Editing an antibody Fv against a DUF2442 domain-containing protein

The target is a DUF2442 domain-containing protein from Alphaproteobacteria.

Target sequence: MFESVIKAKHIDGYKIWLTFDDGSAGEIDLTRSLKNRGGVFRPLRNMEYFKKFKIENDTLSWNNGADLAPEFLYEMLKKETKNKTNLTKHA

Starting VH and VL, each numbered sequentially from its first residue: VH: QVQLVQSGGGLVQPGGSLRVSCAASGFNSRKSWMDWVRQAPGKGFEWVGRSRKESDGFTTEYAASVRGRFTISRHTSEDLLYLELNTVKTEDTAVYFCARLHIIYRSNGPPQVYLAIWGQGTMVTVSS VL: DIQMTQSPSSVSASVGDRVIITCRASQGINNYLAWYQQKPGRAPRLLIYDASTLESGVPSRFSGRGSGTEFTLTINSLQPEDFATYYCQQARSSPLTFGGGTKVEIK

Predicted structure:
């Protein structure tokens, strides 16, 4: 059972604001992720092409068939150190 | 068409018990953090408690004013959120709202929470 | 607990007026503040979060500003559907706390 991406908005560089179907949202930075990926991901190093992302099959996708797993994006959003502050606190 | 529809409520005597329910449609509520807040007649809002999502083990938190008396629970197969009010007092008289949360994750600290979608409210009256 | 104070408690206004509502926090809350609109007998509606970000579907005549301890909600040209009570809410720390409300009524 994976959280689904429902909205994505380009911020700057390789940073995207994501919204998930569980109400979670925030900024992710794909710079490091794209450096380590080849094949269909290589064109994403071009900023003009990168910015043409879309939501398809509940995640970030590009027209050349590249996509990123929703659970990968969700874990990136939550980054362990930023979520270690006591979630039992009431907001 | 994301919405929350509430049911239950009504009149209860001091010391009694009562359950209010909140049904989600258009989203998977077991994947969402959910809050209860209340509004006494003619007053502002008071946060009551929180149920975290399924992957967090449905852990709960409560305001000091209700801790030990109220219980938040889930019926996961039916996408229902419950608030059980026990040992009620006259000061518990209020409209009770369930809400789905916006959770904003930050690179530099804990997430912030806002009440994105509210149910229509359920009146609970505690009176002799 | 962080205490939230709203002013004024009520305002009488006409359609087309500019309305400004103020919310003050008892301690610094960065920009972690929301504004809600509630009509009588209805559920509240989230208007603004993070002090100035409009929720989807909220008209641009609503705007928010502020940081730290002082925040404002502005309705630039009041419309008939804007007569309601408005509440602020801090999201800096637990428990969530709300302002006492500002009722915007027809003059």
């Amino acid at each position: 059972m994976f959280e689904s991406v429902i909205k994505a908005k380009h911020i700057d560089g390789y940073k995207i604001w994501l919204t998930f179907d569980d109400g979670s949202a925030g900024e992710i930075d794909l710079t490091r992720s794209l450096k380590n990926r080849g094949g269909v991901f290589r064109p994403l190093r071009n900023m003009e092409y990168f910015k043409k992302f879309k939501i398809e099959n509940d995640t970030l996708s590009w027209n050349n068939g590249a996509d990123l797993a929703p659970e990968f994006l969700y874990e990136m959003l939550k980054k362990e150190t930023k979520n270690k502050t006591n979630l039992t606190k009431h907001a | 068409q994301v919405q929350l529809v509430q049911s239950g409520g009504g009149l209860v005597q001091p010391g009694g018990s009562l359950r209010v329910s909140c049904a989600a449609s258009g989203f998977n509520s077991r994947k969402s953090w959910m809050d209860w807040v209340r509004q006494a007649p003619g007053k502002g809002f008071e946060w009551v408690g929180r149920s975290r999502k399924e992957s967090d083990g449905f852990t709960t938190e409560y305001a000091a004013s209700v801790r030990g008396r109220f219980t938040i629970s889930r019926h996961t197969s039916e996408d229902l959120l419950y608030l059980e009010l026990n040992t009620v007092k006259t000061e518990d008289t209020a409209v009770y709202f369930c809400a789905r949360l916006h959770i904003i994750y930050r690179s530099n600290g804990p997430p912030q929470v806002y009440l994105a979608i509210w149910g229509q409210g359920t009146m609970v009256t505690v009176s002799s | 607990d962080i205490q939230m104070t709203q002013s004024p408690s009520s305002v009488s206004a006409s359609v087309g007026d500019r309305v400004i509502i103020t919310c003050r926090a008892s301690q610094g809350i960065n920009n972690y503040l929301a504004w809600y609109q509630q009509k009588p007998g209805r559920a509240p509606r989230l208007l603004i979060y993070d002090a100035s970000t409009l929720e989807s579907g909220v008209p641009s005549r609503f705007s928010g500003r502020g940081s730290g301890t002082e925040f404002t909600l502005t309705i630039n040209s009041l419309q008939p559907e804007d007569f309601a009570t408005y509440y602020c809410q801090q999201a800096r720390s637990s428990p969530l706390t709300f302002g006492g409300g500002t009722k915007v009524e027809i003059k």

None of these binders has been made or assayed, and all structures and binding effects are computed predictions.

What does VH S32A do? It removes the hydroxyl from Ser32 in CDR-H1, whose contacts are unknown because the starting design cannot be placed reliably on the target.

Prediction: This candidate is expected to be a weaker binder. Its placement is also uncertain, so no contact explains the loss. The start remains the working design.

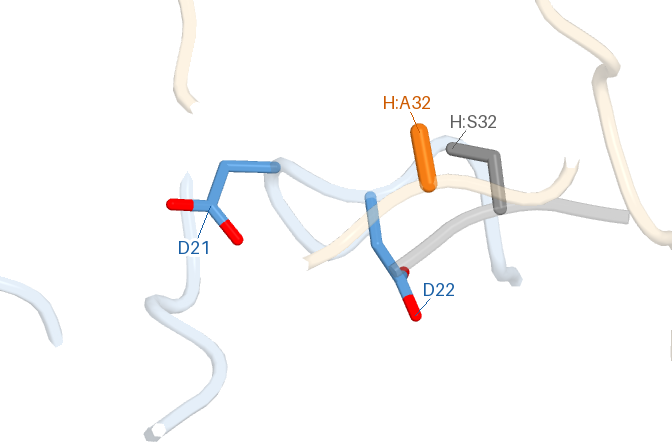
VH S32A is shown with target Asp21 and Asp22, with the old side chain gray, the new one orange and target residues blue. These views use one predicted model apiece and draw its polar contacts as dashes; the text goes by what most predictions agree on, which may be fewer bonds.

How does VH R100K fare? Arg100, at the base of CDR-H3, has no established partner, and lysine keeps its positive charge.

Prediction: Predicted binding is weaker, and arginine stays. The complex is still too uncertain to show why.

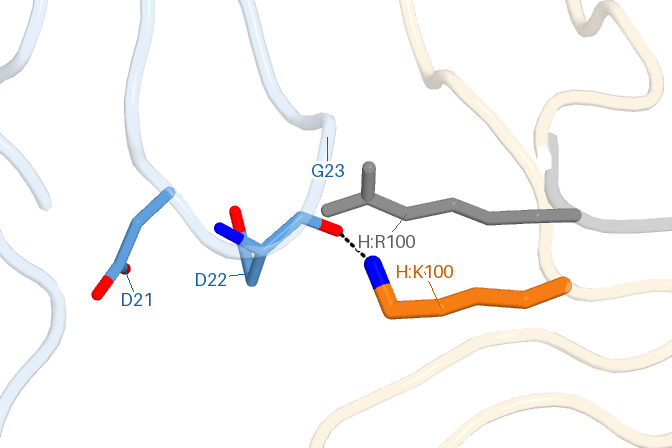
VH R100K is shown with target Asp21, Asp22 and Gly23.

What follows from VH I104W + S107W? Two large aromatic side chains replace Ile104 and Ser107 in CDR-H3, neither of which has known contacts yet.

Prediction: The pair is expected to make a weaker binder and is dropped. The added bulk brings no dependable binding mode, and the two effects cannot be separated.

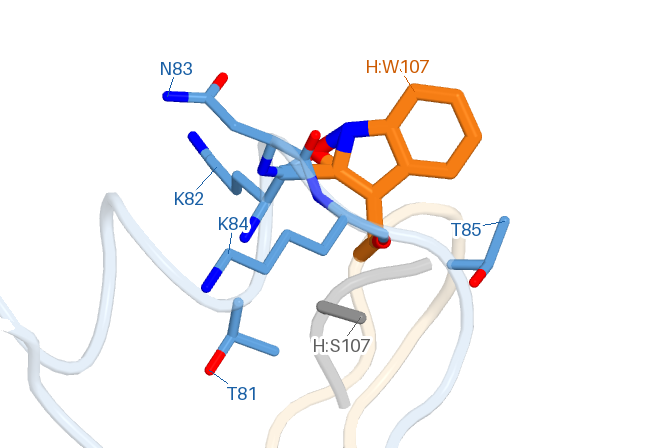
VH S107W is shown with target residues Thr81 to Thr85, the old binder laid onto the new pose.

How does VH K31M + P110Q affect binding? It removes the charge of Lys31 in CDR-H1 and the backbone constraint of Pro110 in CDR-H3. Their partners are so far unresolved.

Prediction: Predicted binding is weaker, so neither edit is kept. With the orientation still unsettled, either could be responsible.

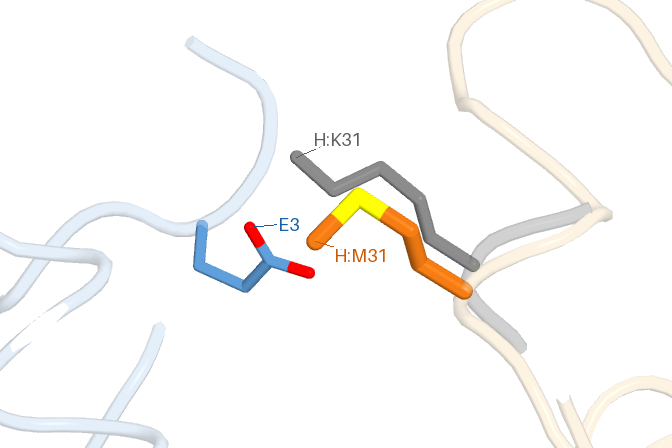
VH K31M is shown with target Glu3, the old binder laid onto the new pose.

What about VH S32I + L101M? Ser32 in CDR-H1 becomes branched and nonpolar, and Leu101 in CDR-H3 becomes more flexible. Neither has defined contacts.

Prediction: This is expected to be a weaker binder, again without a trustworthy placement, and is set aside. Both candidates lacking Ser32 lose ground, though here Met101 may contribute.

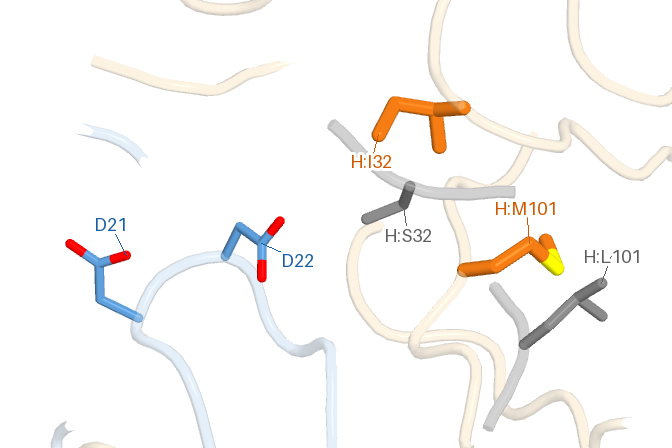
VH S32I + L101M is shown with target Asp21 and Asp22.

What does VH D56E + Y105F do? It lengthens Asp56 in CDR-H2 by one carbon and takes the hydroxyl off Tyr105 in CDR-H3. Their contacts are likewise unknown.

Prediction: Predicted binding is stronger, and this candidate becomes the working design. A defined complex emerges, with VH Glu56 forming a salt bridge to target Lys78. VH Phe105 rests against target Ser24, Leu77, Lys78 and Thr81, and its backbone hydrogen-bonds to that of target Ala25. A longer acid may reach the lysine more easily, and a nonpolar ring may suit the surface between strand and helix, but neither edit can be credited alone.

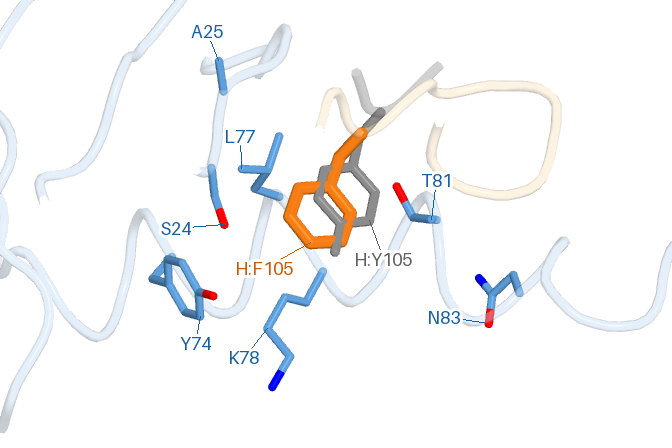
VH Y105F is shown with target Ser24, Ala25, Tyr74, Leu77, Lys78 and Thr81.

How does VH F105Q fare? A polar amide replaces the ring lying against target Ser24, Leu77, Lys78 and Thr81.

Prediction: The candidate is expected to be a much weaker binder, and Phe105 stays. The complex loses its definition, probably because glutamine cannot supply the broad nonpolar face that anchors the loop.

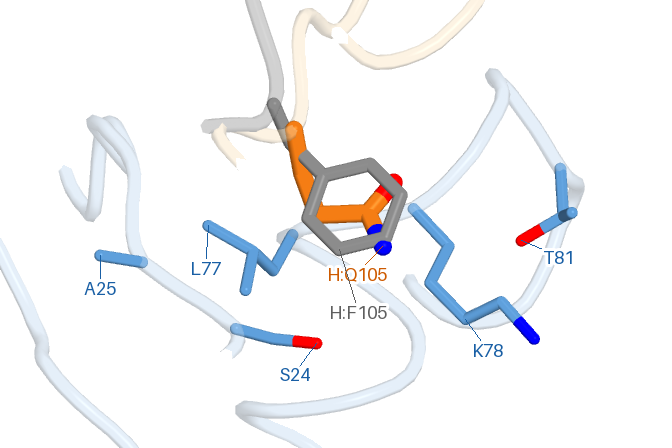
VH F105Q is shown with target Ser24, Ala25, Leu77, Lys78 and Thr81.

What does VH R100K do in the present working design? Here Arg100 donates a hydrogen bond to the backbone of target Asp21.

Prediction: Predicted binding is weaker, and the edit is rejected. VH Lys100 only grazes target Asp21, Asp22 and Gly23. Charge alone seems insufficient, with the hydrogen bond probably relying on the reach and shape of arginine's guanidinium group.

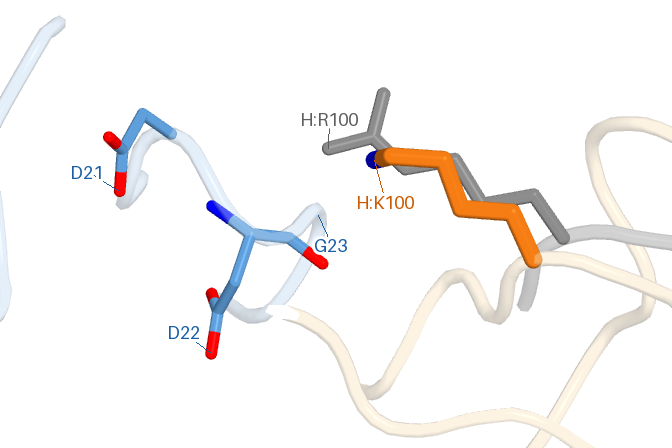
VH R100K is shown with target Asp21, Asp22 and Gly23.

What follows from VH K53R? Lys53 in CDR-H2 forms salt bridges with target Glu3 and Asp22, and both hydrogen-bonds to and leans against target Tyr74.

Prediction: Predicted binding is essentially unchanged, and the working design keeps lysine. Arginine makes all the same contacts, which suggests that this acidic site accepts either long, positive side chain.

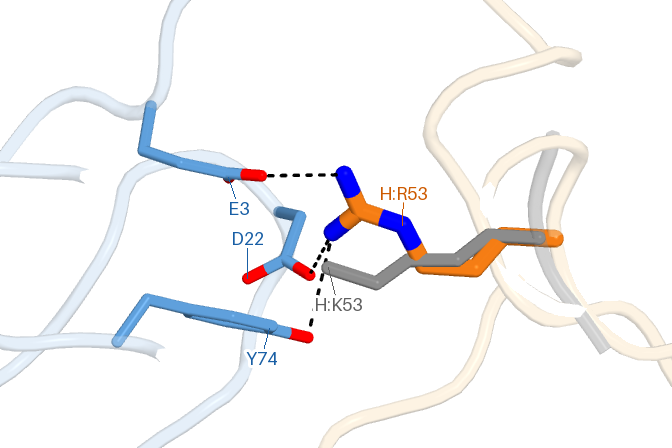
VH K53R is shown with target Glu3, Asp22 and Tyr74.

How does VH F105T affect binding? Small, branched threonine replaces the phenylalanine that spans target Ser24, Leu77, Lys78 and Thr81.

Prediction: A much weaker binder is expected, and the edit is discarded. No reliable placement survives. Threonine is probably too short and too polar to bridge strand and helix.

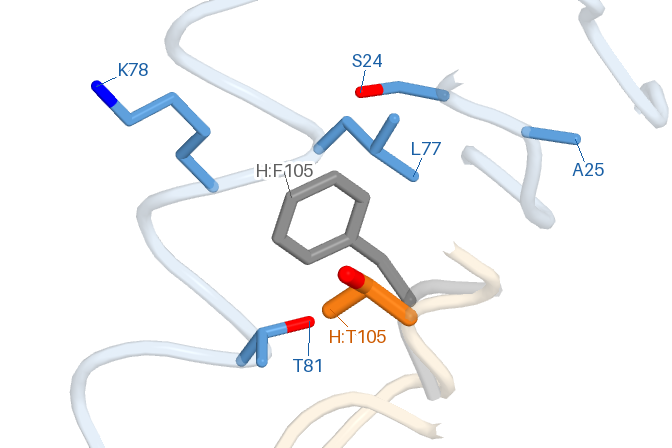
VH F105T is shown with target Ser24, Ala25, Leu77, Lys78 and Thr81, the variant laid onto the earlier design's pose.

What about VH I103A? Ile103 in CDR-H3 meets the target through main-chain hydrogen bonds with the backbones of Gly23 and Ala25.

Prediction: Predicted binding is far weaker, the placement becomes uncertain, and isoleucine stays. Alanine has the same backbone groups, so the contacts alone do not explain this. Beta-branched residues favor extended backbones, and isoleucine may hold the loop in shape to pair with the target's strand.

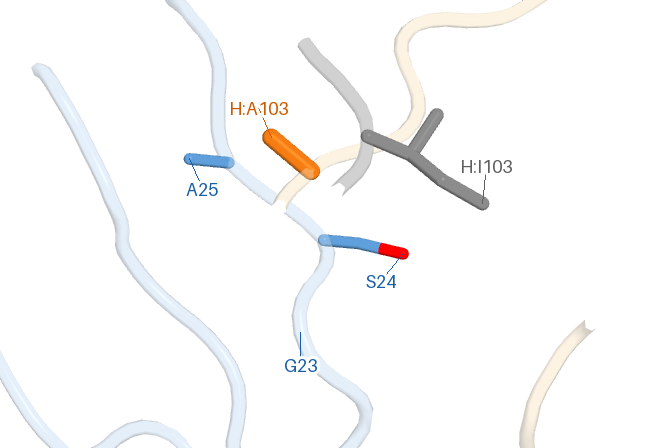
VH I103A is shown with target Gly23, Ser24 and Ala25, the variant laid onto the earlier design's pose.

What does VH E56Y do? It puts a neutral aromatic ring in place of the glutamate paired with target Lys78.

Prediction: This candidate is expected to be a weaker binder and is not kept. Its orientation on the target is unclear. Tyrosine cannot form the salt bridge, which may help position CDR-H2 at this stage.

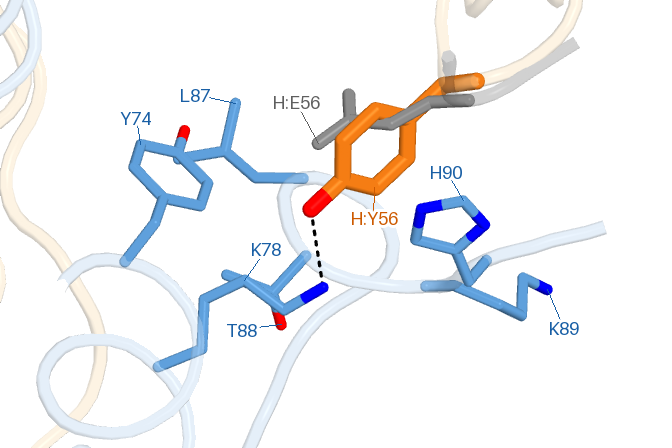
VH E56Y is shown with target Tyr74, Lys78 and residues Leu87 to His90.

How does VH R100Y fare? Tyrosine replaces the arginine that hydrogen-bonds to the backbone of target Asp21.

Prediction: Predicted binding is much weaker, with no dependable complex, so Arg100 remains. Lysine at least kept a positive charge near target Asp21 and Asp22. Tyrosine gives up both that charge and arginine's shape, which may explain the larger loss.

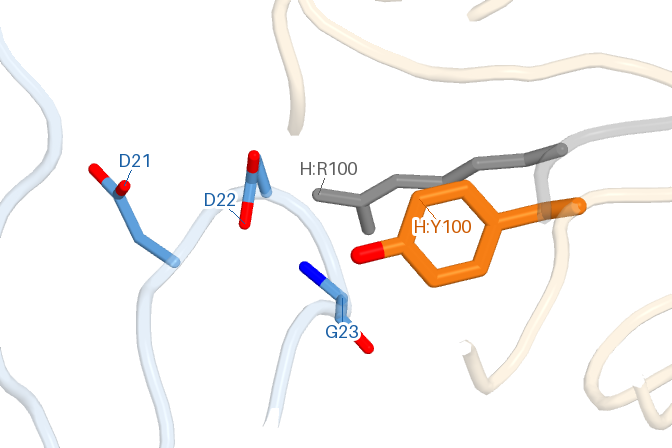
VH R100Y is shown with target Asp21, Asp22 and Gly23.

What follows from VH W33R? Trp33 in CDR-H1 makes no consistent contact with the target, and arginine makes the position flexible and charged.

Prediction: The candidate is expected to be a stronger binder and becomes the working design. VH Arg33 forms a salt bridge with target Asp22. The gain likely comes from giving this acidic loop another positive partner.

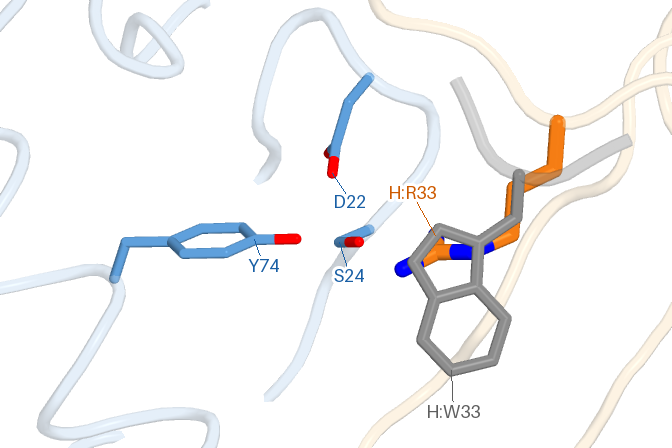
VH W33R is shown with target Asp22, Ser24 and Tyr74.

How does VH H102F affect binding? His102 in CDR-H3 lies against target Gly23, and phenylalanine offers a slightly larger ring without polar atoms.

Prediction: Predicted binding is much stronger, and the edit joins the working design. VH Phe102 sits against target Ala25, farther along the strand. A nonpolar ring probably covers alanine's methyl group well, without the cost of stripping water from histidine's nitrogens.

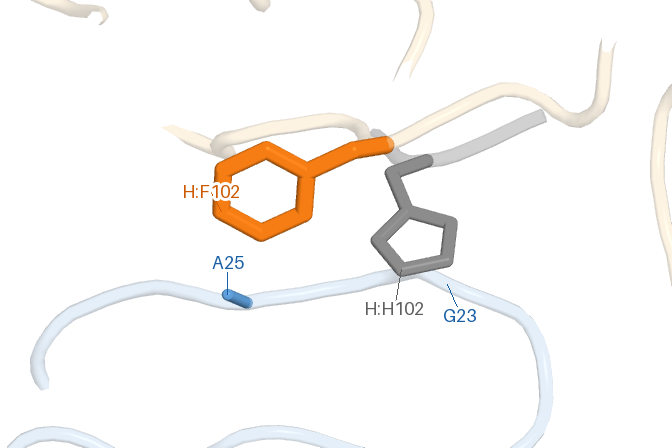
VH H102F is shown with target Gly23 and Ala25.

What about VH G109L? It adds a nonpolar side chain at Gly109 in CDR-H3, which has no lasting contact with the target.

Prediction: Predicted binding stays about level, and glycine is retained. VH Leu109 just brushes target Thr81, apparently too far toward the rim to bury useful surface.

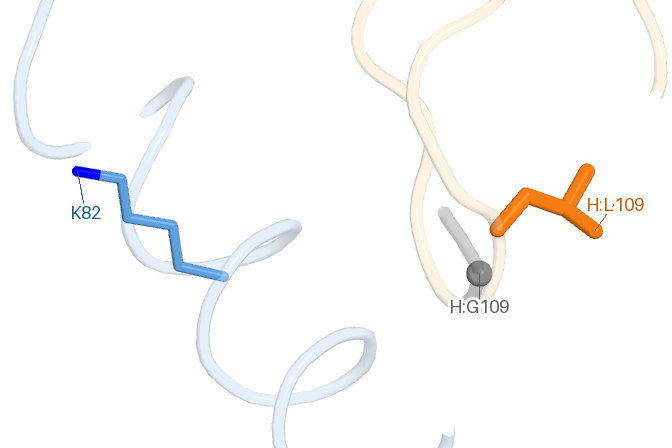
VH G109L is shown with target Lys82.

What does VH P111L do? Pro111 in CDR-H3 makes only glancing contact with target Thr81, and leucine frees its backbone.

Prediction: This is expected to be a much weaker binder, so proline stays. VH Leu111 skims target Thr81, Asn86 and Ala91, and VH Lys53 gains packing against target Asp22. However, VH Phe102 leaves target Ala25, and VH Lys31 loses its hydrogen bond to the backbone of target Phe2. These distant changes suggest that proline sets the loop's shape and thus how the binder sits.

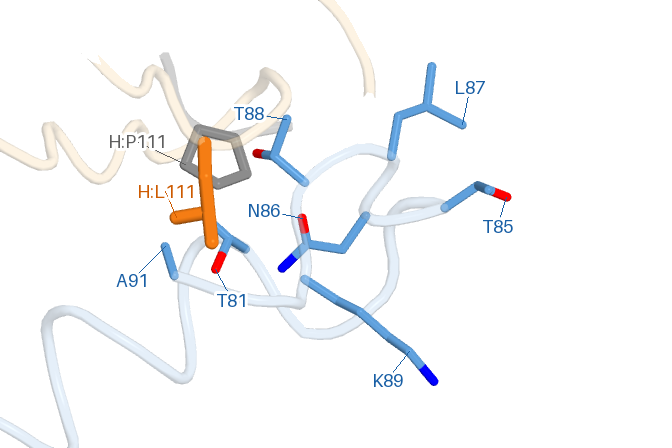
VH P111L is shown with target Thr81, Asn86 and Ala91.

How does VH R33I + F105L fare? Both positions become aliphatic. In the working design, Arg33 pairs with target Asp22 and hydrogen-bonds to Ser24, while Phe105 covers target Ser24, Leu77 and Thr81.

Prediction: Predicted binding is far weaker, and both edits are dropped. The binder shifts, and VH Ile33 finds no regular partner. VH Leu105 keeps the backbone bond to target Ala25 and touches target Ser24, Tyr74 and Leu77, but no longer Thr81. Losing the salt bridge, the ring or both could account for the result.

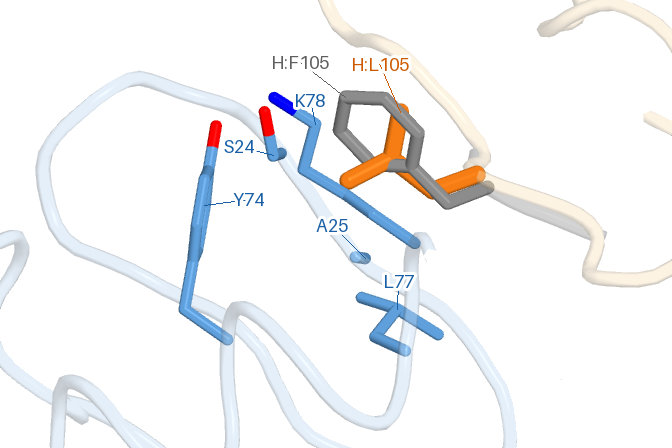
VH F105L is shown with target Ser24, Ala25, Tyr74, Leu77 and Lys78, the old binder laid onto the new pose.

The best design overall carries VH W33R + D56E + H102F + Y105F, with VL unchanged. It is expected to be a much stronger binder than the start, and its interface is modelled with confidence.

Its sequences are: VH: QVQLVQSGGGLVQPGGSLRVSCAASGFNSRKSRMDWVRQAPGKGFEWVGRSRKESEGFTTEYAASVRGRFTISRHTSEDLLYLELNTVKTEDTAVYFCARLFIIFRSNGPPQVYLAIWGQGTMVTVSS VL: DIQMTQSPSSVSASVGDRVIITCRASQGINNYLAWYQQKPGRAPRLLIYDASTLESGVPSRFSGRGSGTEFTLTINSLQPEDFATYYCQQARSSPLTFGGGTKVEIK

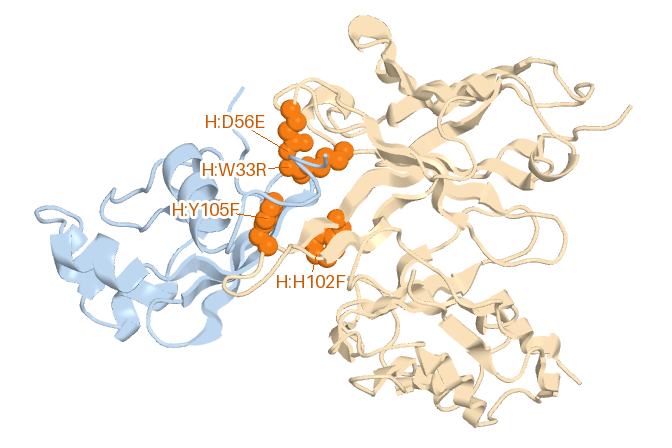
The whole final complex has the target in pale blue, the binder in pale orange and the side chains that differ from the start as orange spheres.

The predictions favor positive VH side chains around the target's acidic loops. VH Lys31 pairs with target Asp21, VH Arg33 with target Asp22, and VH Lys53 with target Glu3 and Asp22. Position 53 accepts arginine too, whereas position 100 prefers arginine for its bond to the target's Asp21 backbone. Glutamate is favored over tyrosine at VH 56, although its salt bridge to target Lys78 is not among the final contacts.

They also favor a nonpolar CDR-H3 stretch whose backbone pairs with the target strand at Gly23 and Ala25. VH Phe102 covers target Ala25, VH Ile103 makes backbone bonds, VH Ile104 meets target Trp17, and VH Phe105 bridges target Ser24, Leu77 and Thr81. At the edge, VH Ser107 touches target Glu80.

The changes to avoid, by these predictions, are polar replacements for VH Phe105, lysine or tyrosine for VH Arg100, and loss of VH Ile103 or Pro111, whose side chains appear to matter more for loop shape than for direct contact.